Interviewer: The starting design is a 70-residue minibinder: MLPRMNLDEIDEILETRDDLTLEELDEIYEQLRDLVGEIADAGEEDFDIELIYSVLAKIIRQRRRVLARQ

Its target is the mitochondrial inner membrane protease ATP23 from Saccharomyces cerevisiae: MNSSGDNAGFEWWRRTMQYKTGIGLTPEEKTRYEDDSKARELKKECLKCYEYRDWMLKYSPTVRFMVQAITKLNKGSDSKFDDSKIICDYCPDWKGGGFHPELGILLCQNRLRDKWHLEDTLSHELIHYFDDLKWQIDWLNLKHHACSEIRASSLSGECRFWEEFKRRGFRTGFHVARGHQDCVRRRAIISVSGNPNCQSKEHAAKIVDEVWDSCFADTRPFDEIYR

A model of the two together, with the target as the first chain:
């Protein structure tokens, strides 16, 4: 690793110009610049990811509600939910985030399009967190996995059709009206297909369709009225 | 397009209307989010969090009802 002086101000500008031109650059210097540039980009993405996370924890009704629901389930537990359960990091795969029962929620800082995409991703993972706490999900059980994925995709806003199309001026209204369920089903099949116990995409589709009616209708914890 | 509403007006429309479209329900969510941001910025101690959550639950319930008619 180069000293911090190599990455500061004018020296970083000089190294960048040297890299772009290729003049006077050894293979070792080229590699070192590429590593340093990647590290700088990852740091910027990480800071932005945490800025958006904090924004969602403060302002998103869905995120705030899910955190409260999780907190209520943890009442009396030694393991408390707080923002340390939501980590931003680099992800090499195509996923925007993930949930692990022991590690918590991962937001993939390099896959964020904007803060609304982070809201949807975080909401999705919070629903998994809730499901795992409430039903002690066995994530190797295809039906458990499929059910939580249907719920997470449906309740998170990831398959909210009109905002994306309205912003882009898209004019497939009747297509979008059918699009929510198709989006949820497709995402659930993709997720379940990655389960170690899943034999094929057809197997995933069968499981998703088998649990669909009960899980798609299940809007917990949102179905309770406190007033 | 729905008019700009306060929290009580949002609660009332969700209680009294059963013909809201998915587009209208998504607009209501956006207004709720804006209102929460305003309240959080003001630092109000009497933040009516229970009403906000009740409104959110009503939005989700009505969305599901609309989707079930498909």
């Amino acid at each position: 690793m180069n000293s911090s002086g190599d990455n500061a101000g004018f020296e970083w500008w000089r190294r960048t110009m040297q890299y772009k031109t290729g003049i006077g650059l050894t293979p070792e210097e080229k590699t070192r610049y590429e590593d340093d540039s990647k590290a700088r980009e990852l740091k910027k993405e990480c800071l932005k990811c945490y800025e958006y996370r904090d924004w969602m924890l403060k302002y998103s009704p869905t995120v705030r509600f899910m955190v409260q629901a999780i907190t209520k389930l943890n009442k009396g537990s030694d393991s408390k939910f707080d923002d340390s359960k939501i980590i931003c990091d680099y992800c090499p795969d195509w996923k925007g985030g993930g949930f692990h029962p022991e590690l918590g929620i991962l937001l993939c800082q390099n896959r964020l399009r904007d803060k609304w995409h982070l809201e949807d991703t975080l909401s999705h993972e919070l629903i998994h967190y809730f499901d795992d706490l409430k039903w002690q999900i066995d994530w190797l059980n295809l039906k458990h996995h499929a059910c939580s994925e249907i719920r997470a995709s449906s309740l998170s806003g990831e398959c909210r059709f009109w905002e994306e199309f309205k912003r882009r001026g898209f004019r497939t209204g009747f297509h979008v009206a059918r699009g929510h369920q198709d989006c949820v089903r497709r995402r659930a099949i993709i997720s379940v297909s990655g389960n170690p116990n899943c034999q094929s995409k057809e197997h995933a589709a069968k499981i998703v369709d088998e649990v669909w009616d009960s899980c798609f209708a299940d809007t917990r914890p949102f179905d309770e009225i406190y007033r | 397009m729905l008019p700009r509403m306060n929290l009580d007006e949002i609660d009332e429309i969700l209680e009294t209307r059963d013909d809201l479209t998915l587009e209208e329900l998504d607009e209501i969510y956006e207004q709720l989010r804006d209102l929460v941001g305003e309240i959080a910025d003001a630092g109000e101690e009497d933040f009516d969090i229970e009403l906000i959550y009740s409104v959110l639950a009503k939005i989700i319930r009505q969305r599901r009802r609309v989707l079930a008619r498909q």

How does the binder sit?

Designer: It rests on its second and third helices. On helix 2, R33 pairs with target E119, and V36 lies against target Y59 and P61. On helix 3, Y53, L56 and I60 cover a largely hydrophobic surface including target F65 and F222, while R64 and L67 reach target F216. These structures, like every gain, loss and neutral effect we discuss, are computed rather than measured.

Interviewer: What is the verdict on L22V with R64Q?

Designer: Highly beneficial, by prediction, so this becomes the working design. Binder Q64 keeps the arginine's hydrogen bonds to target S154 and the F216 backbone, which suggests a smaller, neutral side chain is enough there. Binder position 22 has no steady contact before or after, but neither substitution can take sole credit.

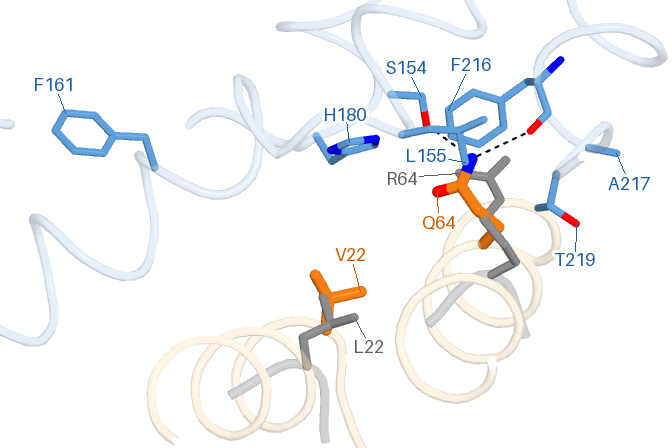
R64Q and L22V near target S154, H180 and F216, with old side chains gray, new ones orange and target residues blue. Dashes in these pictures mark polar contacts in a single prediction; the description keeps to bonds found in a majority of the models.

Interviewer: Is adding A40M and A57M favourable or unfavourable?

Designer: Strongly unfavourable in the prediction. Binder A40 sits against target W55 and Y59, and binder A57 grazes target F222. With the methionines, the binder cannot be placed reliably. Perhaps one or both sites lack room for a long side chain.

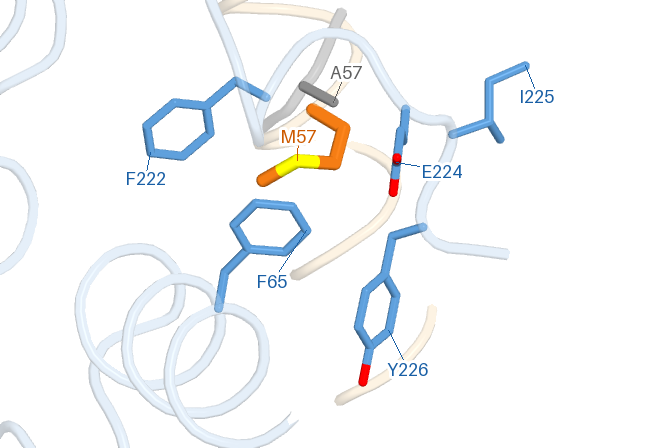
A57M beside target F65, F222 and Y226.

Interviewer: Would you keep or drop a design with E27S and R33I?

Designer: Drop it; predicted binding suffers badly. Binder E27 has no steady partner, but R33 lies against target W116 and forms salt bridges with target E119 and D120. No dependable pose emerges afterwards. Isoleucine cannot pair with those acids, which is the likeliest explanation.

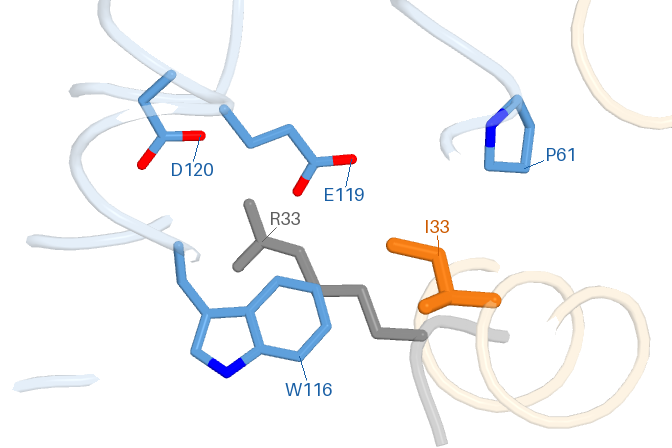
R33I beside target W116, E119 and D120.

Interviewer: If the binder carried F47Y and L51A, would binding get stronger?

Designer: No, it is predicted to stay about the same, so neither is kept. In a binder loop, F47 leans on target Y59, whereas Y47 hydrogen-bonds to target R64, possibly an even trade. Binder position 51 makes no lasting contact either way.

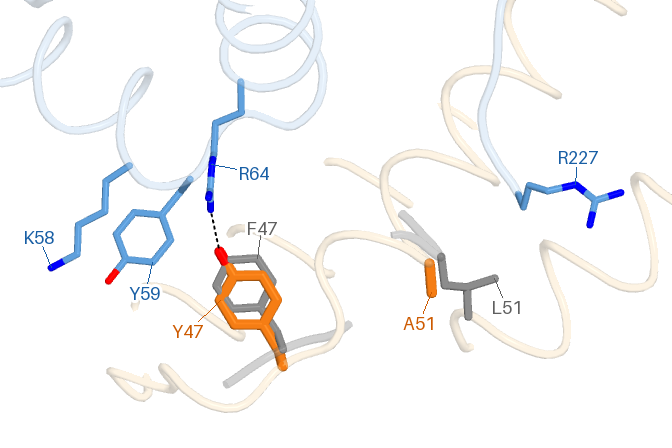
F47Y and L51A with target K58, Y59 and R64.

Interviewer: Should I expect L56Y with I60Q to boost binding?

Designer: No, expect a steep decline. Binder Y56 keeps the leucine's contacts with target P61, T62 and F222, and adds a hydrogen bond to that threonine. But where binder I60 nestles against target T219 and F222, glutamine only skims the surface, and the pose shifts. I infer that this patch prefers moderately sized hydrophobic side chains.

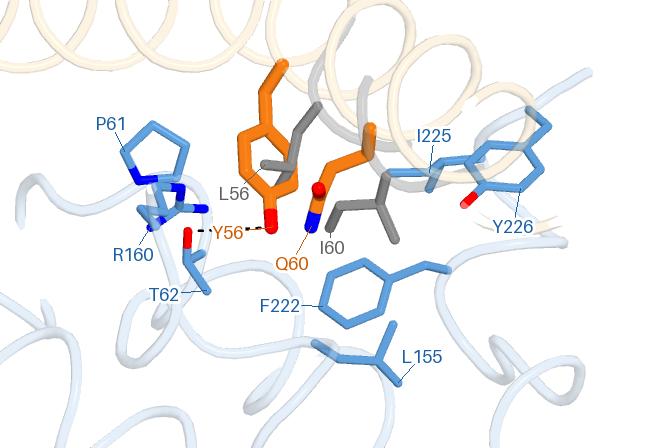
L56Y and I60Q among target P61, T62 and F222.

Interviewer: What do M1D and Y29N do to binding?

Designer: Nothing notable; predicted binding holds steady, and the working design stands. Binder Y29 hydrogen-bonds to target E119 and touches target R160. Asparagine stays against that arginine and bonds to it instead, which may compensate. Binder position 1 has no steady contact in either form.

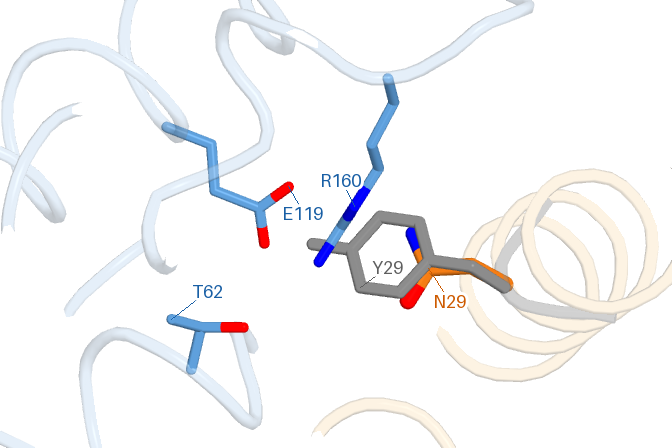
Y29N near target T62, E119 and R160.

Interviewer: Your verdict on Y29M with I49E?

Designer: Beneficial, as modelled, and both join the working design. Binder M29 gives up the hydrogen bond to target E119 but still rests on target R160. At binder position 49, simple packing against target R64 becomes a salt bridge. That charge pairing plausibly helps, though its effect is not isolated.

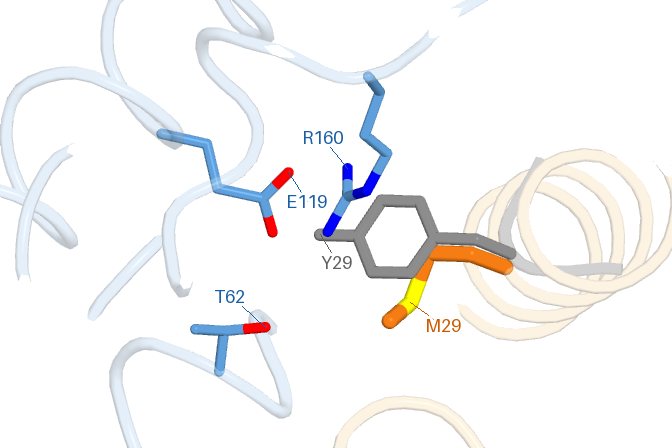
Y29M near target T62, E119 and R160.

Interviewer: Are E50K and Q64E favourable or unfavourable together?

Designer: Very unfavourable, by prediction. Binder E50 touches target Y226, while lysine finds no steady partner. Binder E64 stays against target T219 but loses the hydrogen bonds to target S154 and the F216 backbone. Glutamate has glutamine's shape without its hydrogen-bond donor, which may matter here.

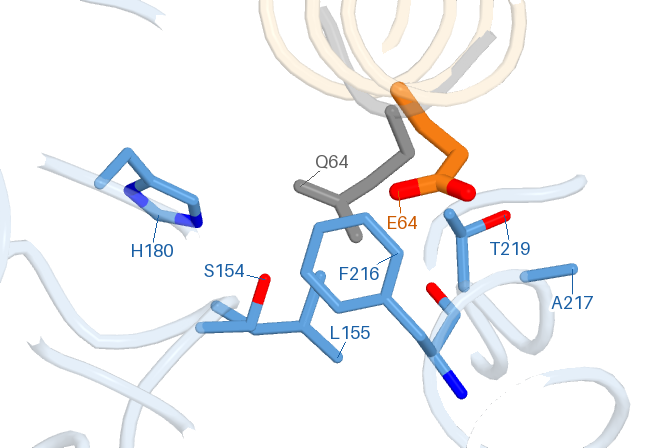
Q64E among target S154, F216 and T219.

Interviewer: Keep or drop E50L with Y53L?

Designer: Drop it; modelled binding falls sharply. Binder Y53 spreads over target P61, F65 and Y226 and hydrogen-bonds to target R64 and Q68. Leucine there merely brushes the proline. The binder adopts a different pose, with its position 50 moving from target Y226 to R64, F65 and Q68. Losing the tyrosine may remove an anchor.

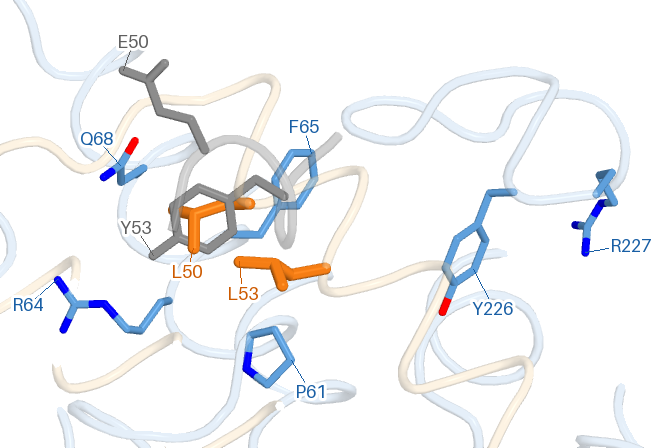
Y53L and E50L with target R64, F65, Q68 and Y226.

Interviewer: With Q64N and A68F, would binding get stronger?

Designer: No, it is predicted to weaken slightly. Binder N64 keeps the bond to the target F216 backbone but loses the one to target S154, perhaps because asparagine is shorter. Binder A68 hardly reaches the target, whereas phenylalanine meets target D213, F216 and A217, yet the pair brings no net benefit.

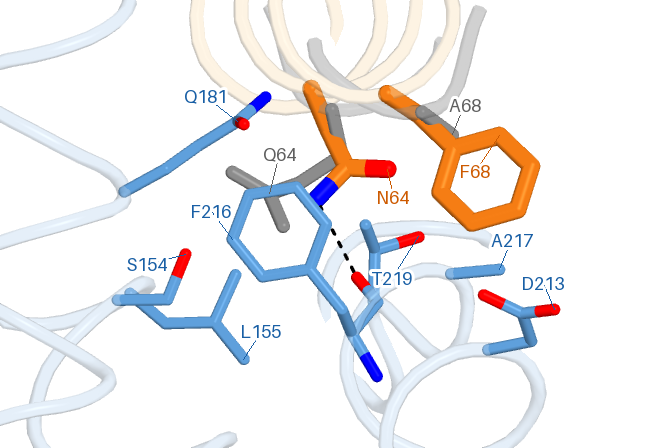
Q64N and A68F near target S154, D213 and F216.

Interviewer: Should I expect a boost from E23V and E27V?

Designer: No, expect a slight decline. Binder V23 keeps the glutamate's contact with target V176 and adds target F161, while binder position 27 still has no steady partner. Elsewhere, binder E45 loses a salt bridge and binder E30 gains one. The contacts don't clearly explain the dip.

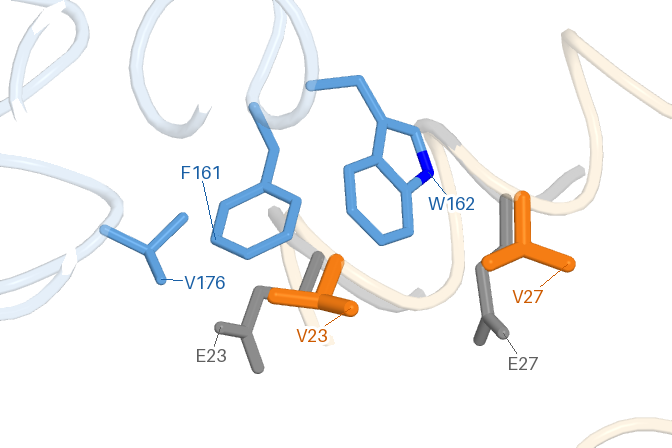
E23V and E27V with target F161, W162 and V176.

Interviewer: What does E30Y with L67H do?

Designer: Predicted binding hardly moves, so neither carries forward. Binder E30 only grazes target K166, while tyrosine hydrogen-bonds to target E163 and the R160 backbone. Binder H67, like the leucine, contacts target H180, Q181 and F216. Binder Y53 and L56 lose some contacts, possibly offsetting the gains.

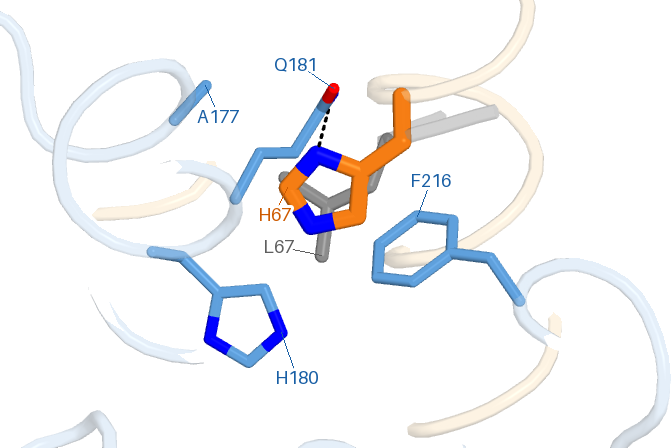
L67H among target A177, H180, Q181 and F216.

Interviewer: And the verdict on A57S with Q64K?

Designer: Detrimental, as computed. Binder S57 turns the alanine's faint contact with target F222 into a hydrogen bond to its backbone. Binder K64, however, loses the glutamine's bonds to target S154 and F216, retaining only packing nearby. A long, charged side chain may be a poor stand-in for the amide.

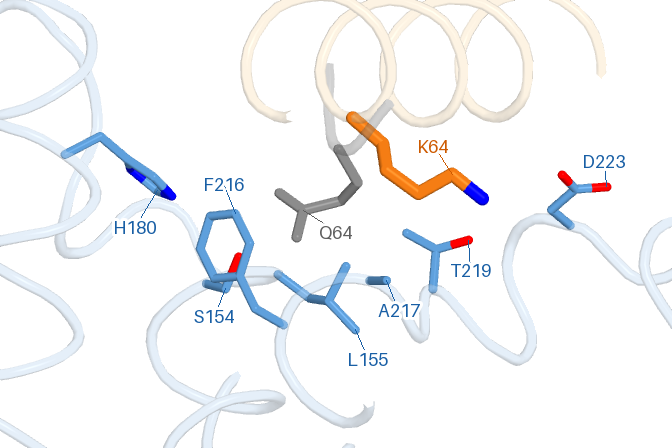
Q64K near target S154, F216, A217 and T219.

Interviewer: Is G37E with A57S favourable or unfavourable?

Designer: Favourable, by prediction, and both enter the working design. Binder G37 scarcely touches target W55, whereas glutamate reaches target K115 to form a salt bridge. Binder S57 again bonds to the target F222 backbone. Either could contribute, and the result points to Q64K as the likelier liability in the previous design.

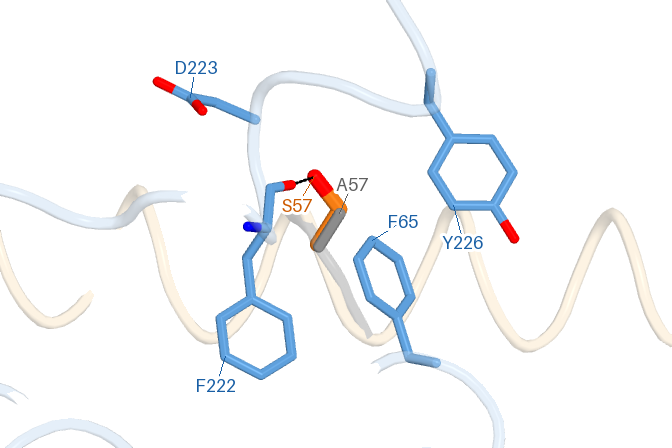
A57S beside target F65, F222 and D223.

Interviewer: Would you keep or drop Y53Q with R61I?

Designer: Either way; predicted binding doesn't shift, so the working design stays as it is. Binder Q53 loses the tyrosine's contacts with target R64 and Y226, but still touches target F65 and hydrogen-bonds to target Q68. Binder I61 keeps the arginine's contact with target D223 and adds target Y226. The aromatic ring seems dispensable, at least in this pairing.

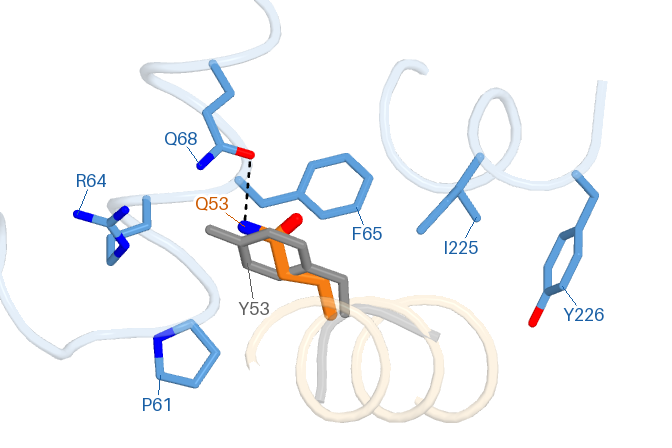
Y53Q among target R64, F65, Q68 and Y226.

Interviewer: Which design ranks highest overall?

Designer: The one carrying L22V, Y29M, G37E, I49E, A57S and R64Q, predicted to be far better than the start: MLPRMNLDEIDEILETRDDLTVEELDEIMEQLRDLVEEIADAGEEDFDEELIYSVLSKIIRQRQRVLARQ

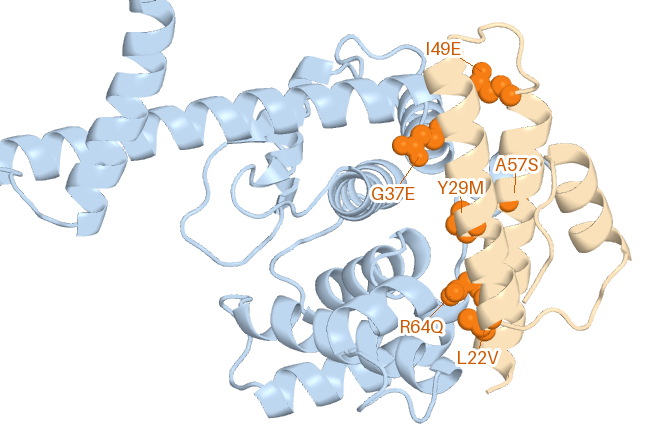
The whole final complex, with the target pale blue, the binder pale orange and side chains that differ from the start as orange spheres.

Interviewer: So what does this target want from a binder?

Designer: The predictions favour a hydrophobic centre bordered by matched charges, though paired substitutions make each position's role an inference. Binder V36 and A40 cover target W55 and Y59, while binder L56 and I60 cover the patch around target F222. Around them, binder R33 meets target E119 and D120, and binder E37 and E49 meet target K115 and R64 respectively.

On helix 3, they favour a small residue such as serine at 57, a side chain at 53 that can both pack and hydrogen-bond, and a neutral glutamine at 64 reaching target S154 and the F216 backbone. Binder position 29 looks tolerant. The predictions argue against a charge at binder position 64, methionines at 40 and 57 together, removing the positive charge at 33, or making the 56 and 60 pair bulkier and more polar.